Designing a minibinder for a Chloroflexota phosphoesterase

A strand at the edge of a protein sheet poses a double chemical problem. Its backbone amides and carbonyls need hydrogen-bond partners, while its side chains present greasy and polar surfaces side by side. Here a 78-residue minibinder meets such a site on a phosphoesterase from Chloroflexota. All structures and outcomes below come from computation, and none is measured.

Target sequence: MTADPTHPTRRWIDRHSFTGDMLFGLVSDTHIPEARAAIFDEVYAAFRGVDLILHAGDMHDIVVLDWLQEVAPVLGVRGNGDDGSSGRPVAPDDDPRLPYNQLLDVDGLLIGMTHDFPHEPYVGADLNHRMERHFEGRVDVVVAGDTHVPVVAHWEDVLVVNSGSPMFPRNLQTQLGTIGFLEVRGGAVVDAWIEQLH

Starting binder: LNDADVEIERTRRVDDDGSTAVTVILRRGGAEITVEIVHDAAHPNRIPTFDFKPNTDLTALAAKAFSVALEVSDELMQ

Folding the sequences together gives this model.
């Protein structure tokens, strides 16, 4: 199922095109206010100078996107915790920053973002099948969240990046966690990394 | 499938620049996957990166390889 029929105004995928070199800030699973009332200031400091922030879902409160937008433009995806589950706030169905999936084209480099992607032992899924489902084709980079576990992995010829959680690393306890970065130059990934915040 | 049947070999090296690389080879019933986990000494706050080199169709073995890579990554970050 590539759509949510119970929420017909939610967009399954948004597409964006960019030209030029870009530095992305990667963040996910902020869990506001469940993890903490506000994002750690270290996140804002680390993202100064990025061209675009990608939030891979589970903001819980959509105000997180407004806060991050003070640093750089933000694109997100709707996580399972942004759906009103367990009494959480429901992100507006038509918020232009929150489709279920994002597809970015940066000088021919394809970046797909979705919340839950095959990167855990429980999933064991066909990489191509998942990319087709979420992004309607193969991509060069997958940006994901959900697990709160930071990963930079080359999986066949696809780069998979999960920035973990800056607020609630590994679902353990509220503390300084991780954020990620993706650097694209000349239509190619020149670097992708995750930093522990200090 | 039974995880107890997975054979695991690990090799660690430290490069001249201080970076650590751990190569893990997992095998089960003729299937094999290799993952290299690298921690860049020039950027000690970065999480190690993984490079998976599958030799066969490895859905179940890939899940185990990923789990082992996470354990190695935690060890390198200590």
């Amino acid at each position: 199922m590539t759509a949510d029929p119970t929420h017909p105004t939610r967009r399954w995928i948004d597409r964006h095109s960019f030209t030029g070199d870009m530095l992305f800030g990667l963040v996910s699973d902020t869990h506001i206010p469940e993890a903490r009332a506000a994002i750690f200031d270290e996140v804002y400091a680390a993202f100064r100078g990025v061209d675009l922030i990608l939030h891979a879902g589970d903001m819980h409160d959509i105000v997180v996107l407004d806060w991050l937008q003070e640093v750089a433009p933000v694109l997100g995806v709707r996580g399972n915790g942004d759906d009103g589950s367990s009494g959480r706030p429901v992100a507006p169905d038509d918020d232009p920053r929150l489709p279920y999936n994002q597809l970015l084209d940066v000088d021919g480099l394809l970046i797909g973002m979705t919340h839950d992607f095959p990167h855990e032992p429980y999933v064991g899924a066909d990489l191509n099948h998942r990319m087709e489902r979420h992004f309607e084709g193969r991509v060069d980079v997958v940006v994901a969240g959900d697990t709160h576990v930071p990963v930079v992995a080359h999986w066949e010829d696809v780069l998979v990046v999960n920035s973990g959680s800056p607020m609630f690393p590994r679902n353990l306890q509220t503390q300084l966690g991780t954020i990620g970065f993706l650097e694209v130059r000349g239509g190619a990934v020149v670097d992708a990394w995750i930093e522990q915040l200090h | 499938l039974n995880d107890a049947d997975v054979e695991i070999e690990r090799t660690r090296r430290v490069d001249d620049d201080g970076s650590t690389a751990v190569t893990v080879i997992l095998r089960r019933g003729g299937a094999e996957i290799t993952v290299e986990i690298v921690h860049d000494a020039a950027h000690p706050n970065r999480i190690p990166t993984f490079d998976f080199k599958p030799n066969t169709d490895l859905t179940a073995l890939a899940a185990k390889a990923f789990s082992v890579a996470l354990e190695v990554s935690d060890e390198l970050m200590q």

The binder's fourth strand pairs with target V152 and H154, the preceding loop runs along target I194 and Q196, and a helix lies alongside. Mutations always belong to the binder. Each design is made from and compared with the template, the best binder so far, which is initially the starting sequence.

Binder H39, in the third strand, has no steady contact with the target. Briefly, what does H39R do to predicted binding?

Result: No appreciable effect, so the template stays. Arginine finds no partner either. Binder F52 and F66 pick up target P121 while binder A62 loses target W155, without evident net benefit.

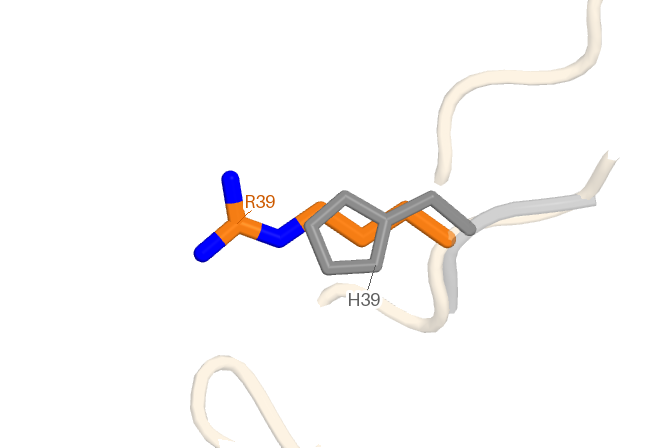
H39R, with the old side chain gray and the new one orange; target residues, blue in the close-ups, are too distant to appear here. Only one of the repeated predictions is pictured each time, with dashes for its possible hydrogen bonds; the discussion ignores those that don't recur across predictions.

Binder D51, in the pairing strand, grazes target H154, and L70, in the helix, rests on target V149. Does D51Y+L70I leave predicted binding better or worse?

Result: Better, and this becomes the template. Y51 lies against H154, I70 only brushes V149, and binder N45 gains a hydrogen bond to the backbone of target Q196. Covering the histidine or removing a negative charge could help, but the mutations cannot be credited separately.

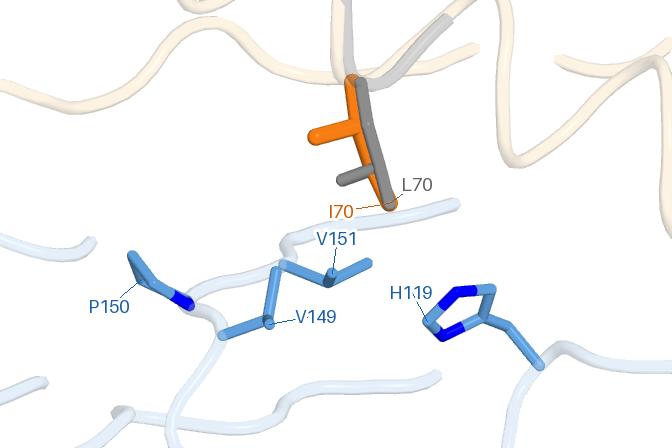
L70I with target H119, V149, P150 and V151.

Binder F50 covers target V151 and A153 and pairs through its backbone with V152 and H154; binder I70 skims target V149. True or false: is F50Q+I70K predicted to outperform the template?

Result: False, it underperforms by a wide margin and is discarded. Q50 keeps the backbone bonds and A153 but loses V151, while K70 hardly reaches V149. Polar groups probably suit this greasy patch poorly, though either mutation could be responsible.

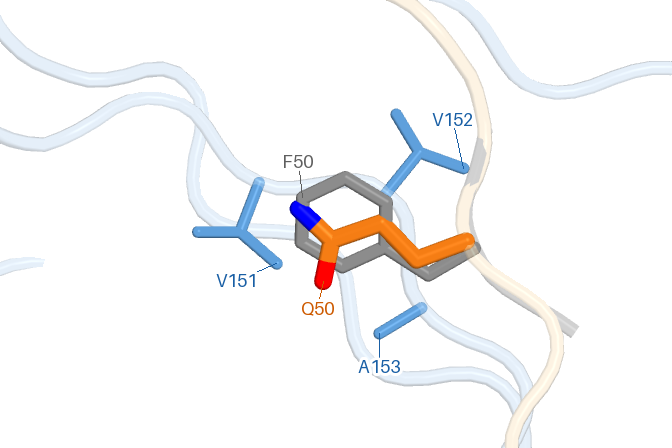
F50Q with target V151, V152 and A153.

Binder Y51 rests against target H154. Is Y51N favourable or unfavourable for predicted binding?

Result: Neither; it looks neutral, and Y51 stays. Asparagine only grazes H154, and binder F66 gains target A153. The aromatic ring appears dispensable, at least when its replacement is uncharged.

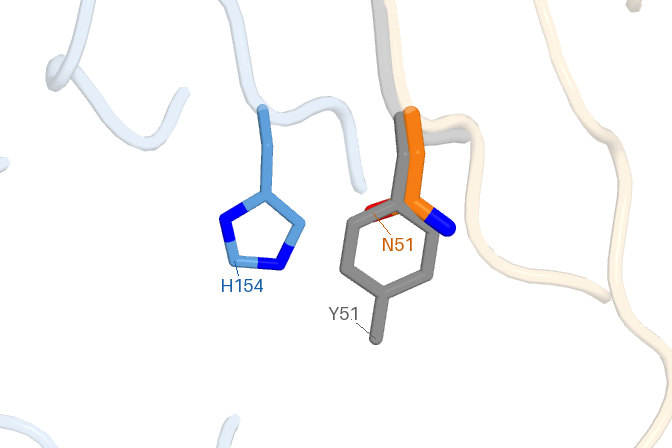
Y51N with target H154.

Binder F52 sits on target A153 and W155, with a backbone bond to H154. True or false: does F52L strengthen predicted binding?

Result: False; it is essentially unchanged, and F52 stays. Leucine keeps the backbone bond and W155. It gives up A153, which binder F66 now touches, perhaps compensating.

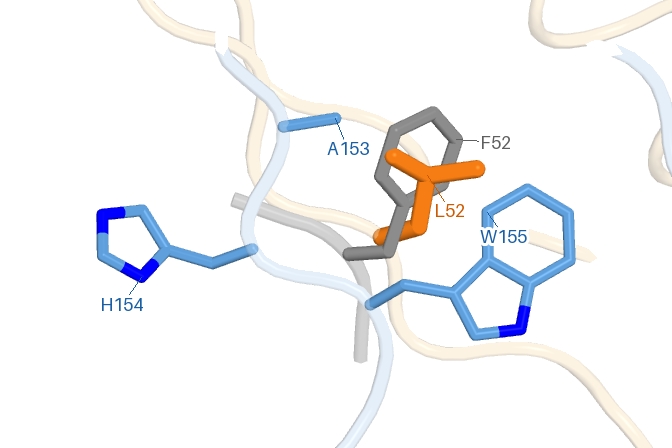
F52L with target A153, H154 and W155.

Binder N45, in the loop, lies against target Q196 and hydrogen-bonds to its backbone, while binder F52 covers target A153 and W155. In brief, how does N45H+F52A affect predicted binding?

Result: Hardly at all, and the template stands. H45 keeps the backbone pairing with Q196 and leans on target H198. A52 still touches W155 and pairs with both H154 and E156. In the binder's helix, F66 gains A153 and I70 gains V151, while M77 loses Q196. Backbone bonding may matter more than side-chain identity at positions 45 and 52.

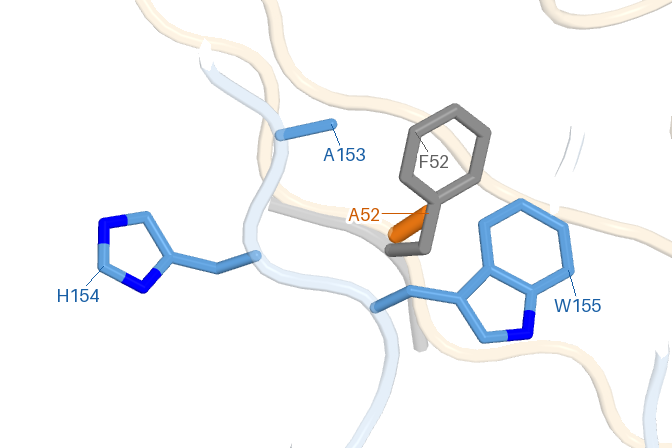
F52A with target A153, H154 and W155.

Binder T49, in the pairing strand, contacts target V152. Is the modelled binding of T49W better or worse than the template's?

Result: Worse, so T49 stays. Tryptophan reaches target V152, H154, L159 and A192 and hydrogen-bonds to the A192 backbone, but binder N45 loses a hydrogen bond to the Q196 backbone. The bulky ring may disturb the neighbouring loop; extra contacts do not guarantee a better prediction.

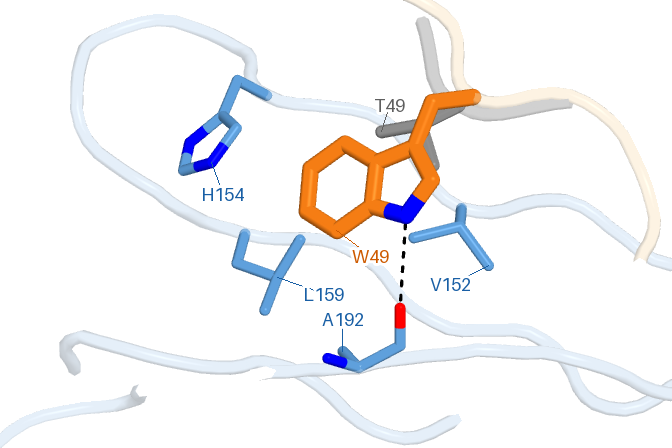
T49W with target V152, H154, L159 and A192.

Binder Y51 lies on target H154, and binder I70 brushes target V149. True or false: would Y51Q+I70H be expected to outperform the template?

Result: False, it underperforms and is dropped. Q51 still lies on H154, and H70 settles against target V151. Binder N45 loses a hydrogen bond to Q196, and binder M77 loses touch with the same residue. Since another amide is tolerated at 51, a polar histidine beside the valine is the likelier cause, though it is not tested alone.

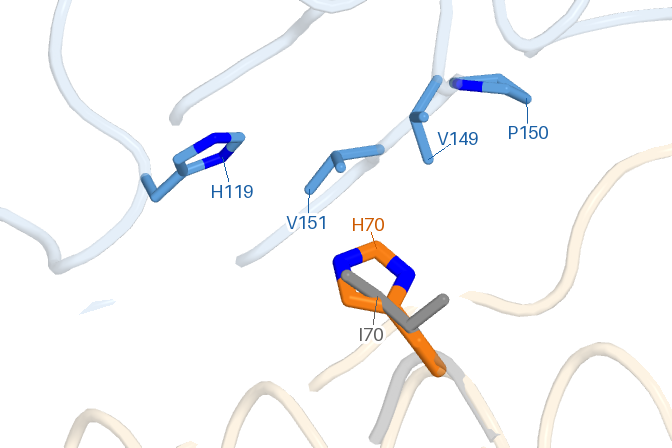
I70H with target H119, V149, P150 and V151.

Binder I33, in the third strand, makes only glancing contact with target W155. Does the model find I33V favourable or unfavourable for binding?

Result: Favourable. The new template carries I33V+D51Y+L70I. Valine is shorter by one carbon and has no steady target contact, so the contacts do not explain the gain.

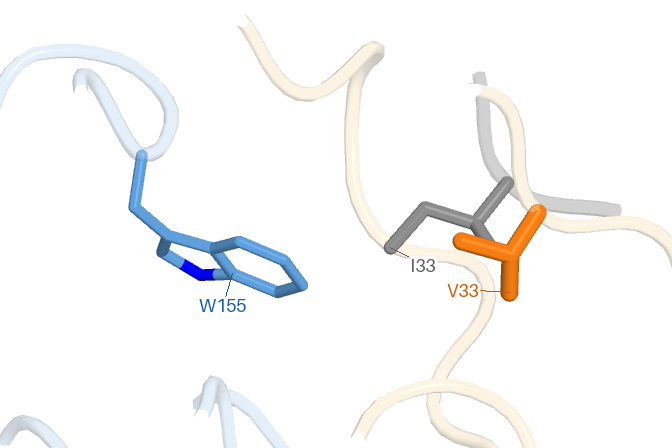
I33V with target W155.

Binder F50 spans target V151 and A153, and binder Y51 covers target H154. True or false: does F50V+Y51E strengthen computed binding?

Result: False; it becomes far weaker, and the template stays. V50 keeps the backbone bonds and A153 but loses V151, and E51 scarcely touches H154. Valine is hydrophobic, so position 50 may need reach as well as greasiness. The new negative charge could also contribute.

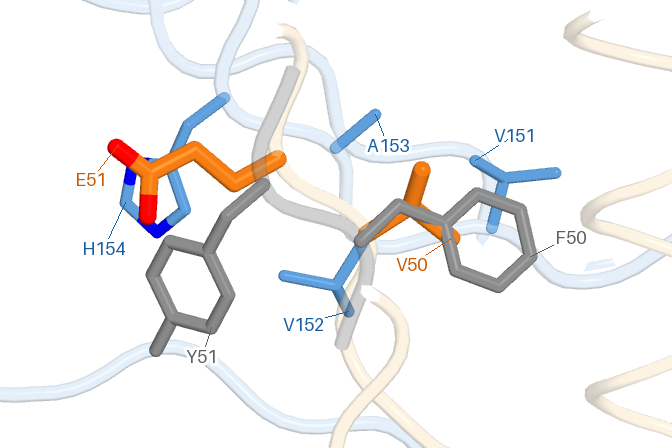
F50V+Y51E with target V151, V152, A153 and H154.

Binder L58, in the loop before the helix, makes no lasting target contact. Briefly, what does L58D do to expected binding?

Result: No real effect, and L58 stays. Aspartate makes no steady contact either, which probably explains why such a sharp change in chemistry is tolerated.

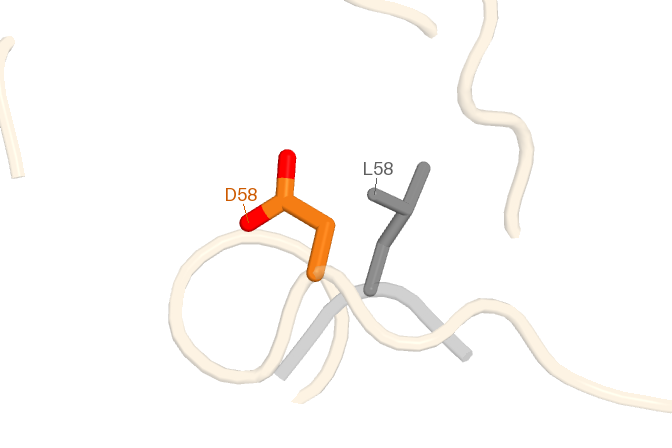
L58D, with no target residue near enough to be drawn.

Binder R12, in the first strand, has no steady target contact, while binder Y51 rests on target H154. Does R12E+Y51D leave modelled binding better or worse?

Result: Worse, so neither is kept. E12 remains out of contact, D51 only grazes H154, and binder I47 gains target T178. Asparagine at 51 also grazes H154 yet carries no penalty, which points toward charge rather than lost packing. Both mutations make the binder more negative, so R12E may share the responsibility.

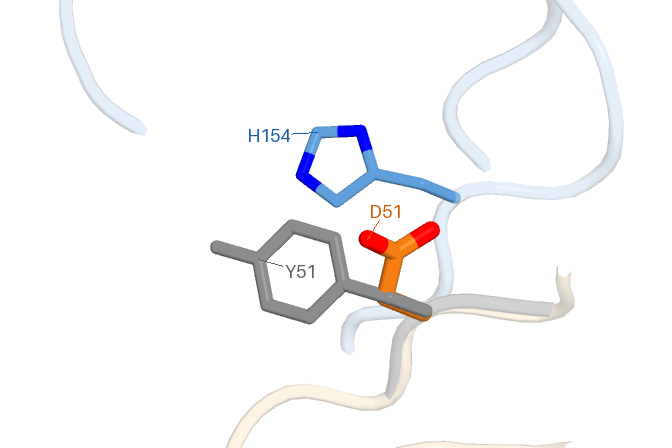
Y51D with target H154.

Binder D57, in the loop before the helix, skims target V123 and G124. True or false: is D57M predicted to outperform the template?

Result: False, the two roughly tie, and D57 stays. Methionine merely brushes V123, probably burying too little surface to profit from being hydrophobic.

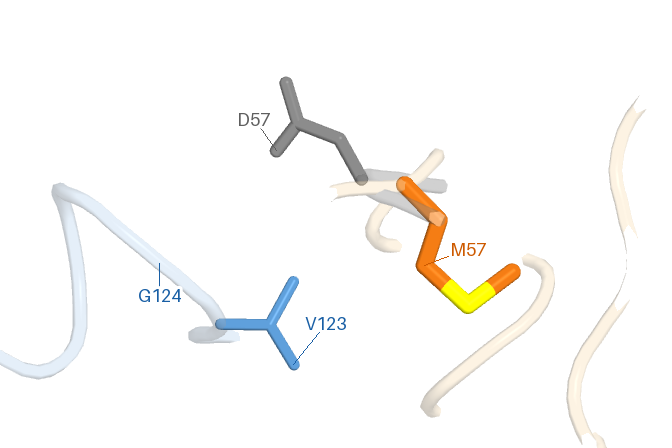
D57M with target V123 and G124.

Binder I47, in the loop, nestles against target P150, V151 and I194 and pairs with the I194 backbone; binder F50 covers V151 and A153. Is I47Y+F50V favourable or unfavourable for predicted binding?

Result: Unfavourable, and the template is retained. Y47 keeps P150 and I194 and reaches target T178, and V50 keeps A153. The backbone bonds survive, but neither residue now touches V151, and binder M77 loses Q196. Uncovering V151 is a plausible cause, shared with the other designs that replace F50.

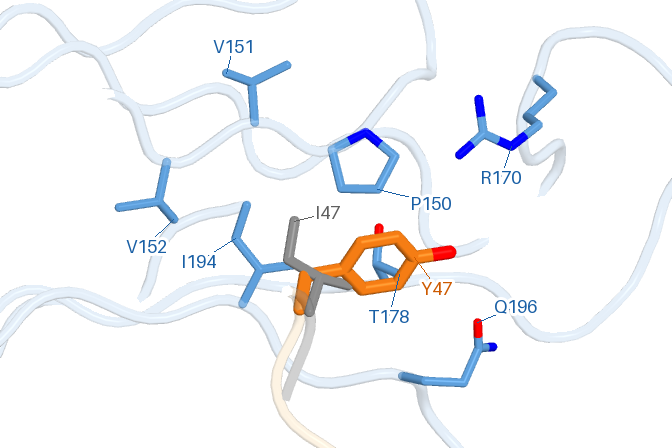
I47Y with target P150, V151, V152, R170, T178, I194 and Q196.

Binder N45 hydrogen-bonds to target Q196 and H198, and binder A62, in the helix, lightly touches target P121 and W155. True or false: does N45F+A62N strengthen predicted binding?

Result: False; it is about the same, and neither is kept. F45 retains the backbone pairing with Q196 and lies against H198, while N62 and binder P54 contact W155. New packing may offset the lost side-chain hydrogen bonds.

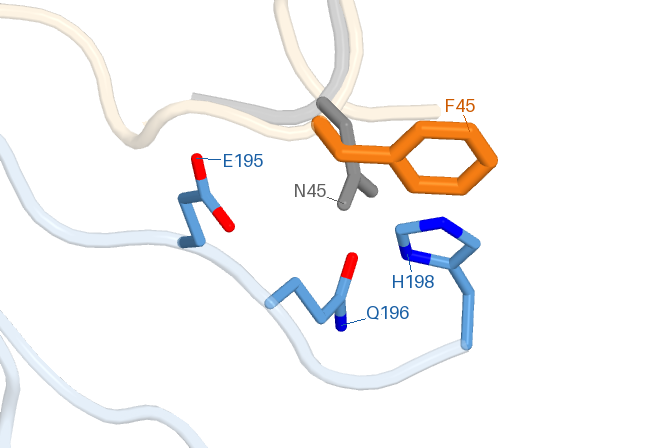
N45F with target E195, Q196 and H198.

Binder P54, at the end of the pairing strand, grazes target E156, and binder I70 now rests on target V149. In brief, how does P54A+I70L affect predicted binding?

Result: It improves it, and both mutations are kept. A54 brushes target V123 and E156, and L70 skims V149. Binder F52 gains a backbone bond to E156, while binder D74 loses its salt bridge to target R170. Removing proline's rigid ring may let the strand pair further, although the return to leucine could also contribute.

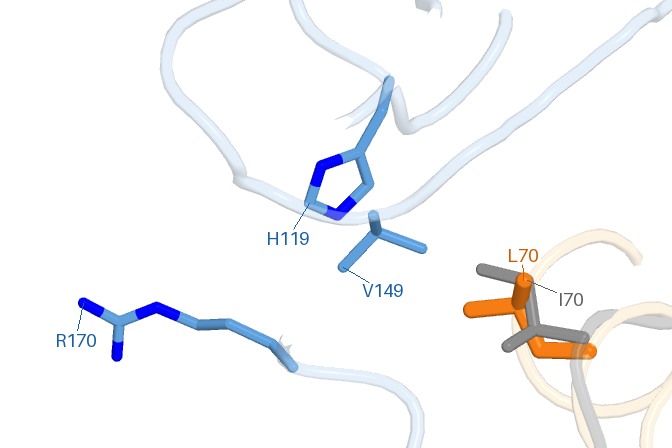
I70L with target H119, V149 and R170.

This last template is the best design overall. It differs from the start by I33V+D51Y+P54A, its predicted binding is far better, and its interface is modelled with confidence.

Final binder: LNDADVEIERTRRVDDDGSTAVTVILRRGGAEVTVEIVHDAAHPNRIPTFYFKANTDLTALAAKAFSVALEVSDELMQ

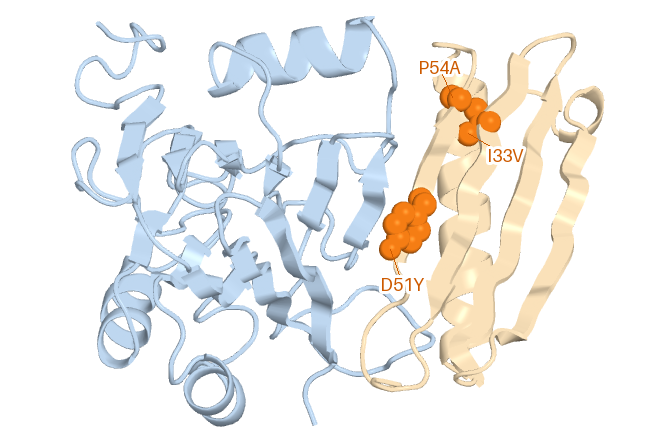
The final complex, with the target pale blue, the binder pale orange and the side chains that differ from the start as orange spheres.

The predictions favor a binder that pairs backbone to backbone at this site: binder 50 and 52 with target V152, H154 and E156, and binder 45 and 47 with target Q196 and I194. Around that pairing, they favor hydrophobic cover for target P150, V151 and A153, with phenylalanine at 50 and isoleucine at 47. Every design replacing F50 does worse, though always with a second mutation. Binder F66 also covers V151, and binder R46 forms a salt bridge with target D191 and lies on W193, but neither is varied.

Elsewhere the predictions favor a modest side chain such as threonine at 49, tyrosine or asparagine at 51, leucine or isoleucine at 70, valine at 33 and, tentatively, alanine at 54. Side chains at 39, 45, 52, 57, 58 and 62 tolerate the changes tried. Tryptophan at 49 is the clearest thing to avoid. On the evidence of paired mutations, the predictions also disfavor smaller or polar residues at 50, acidic ones at 51, and lysine or histidine at 70.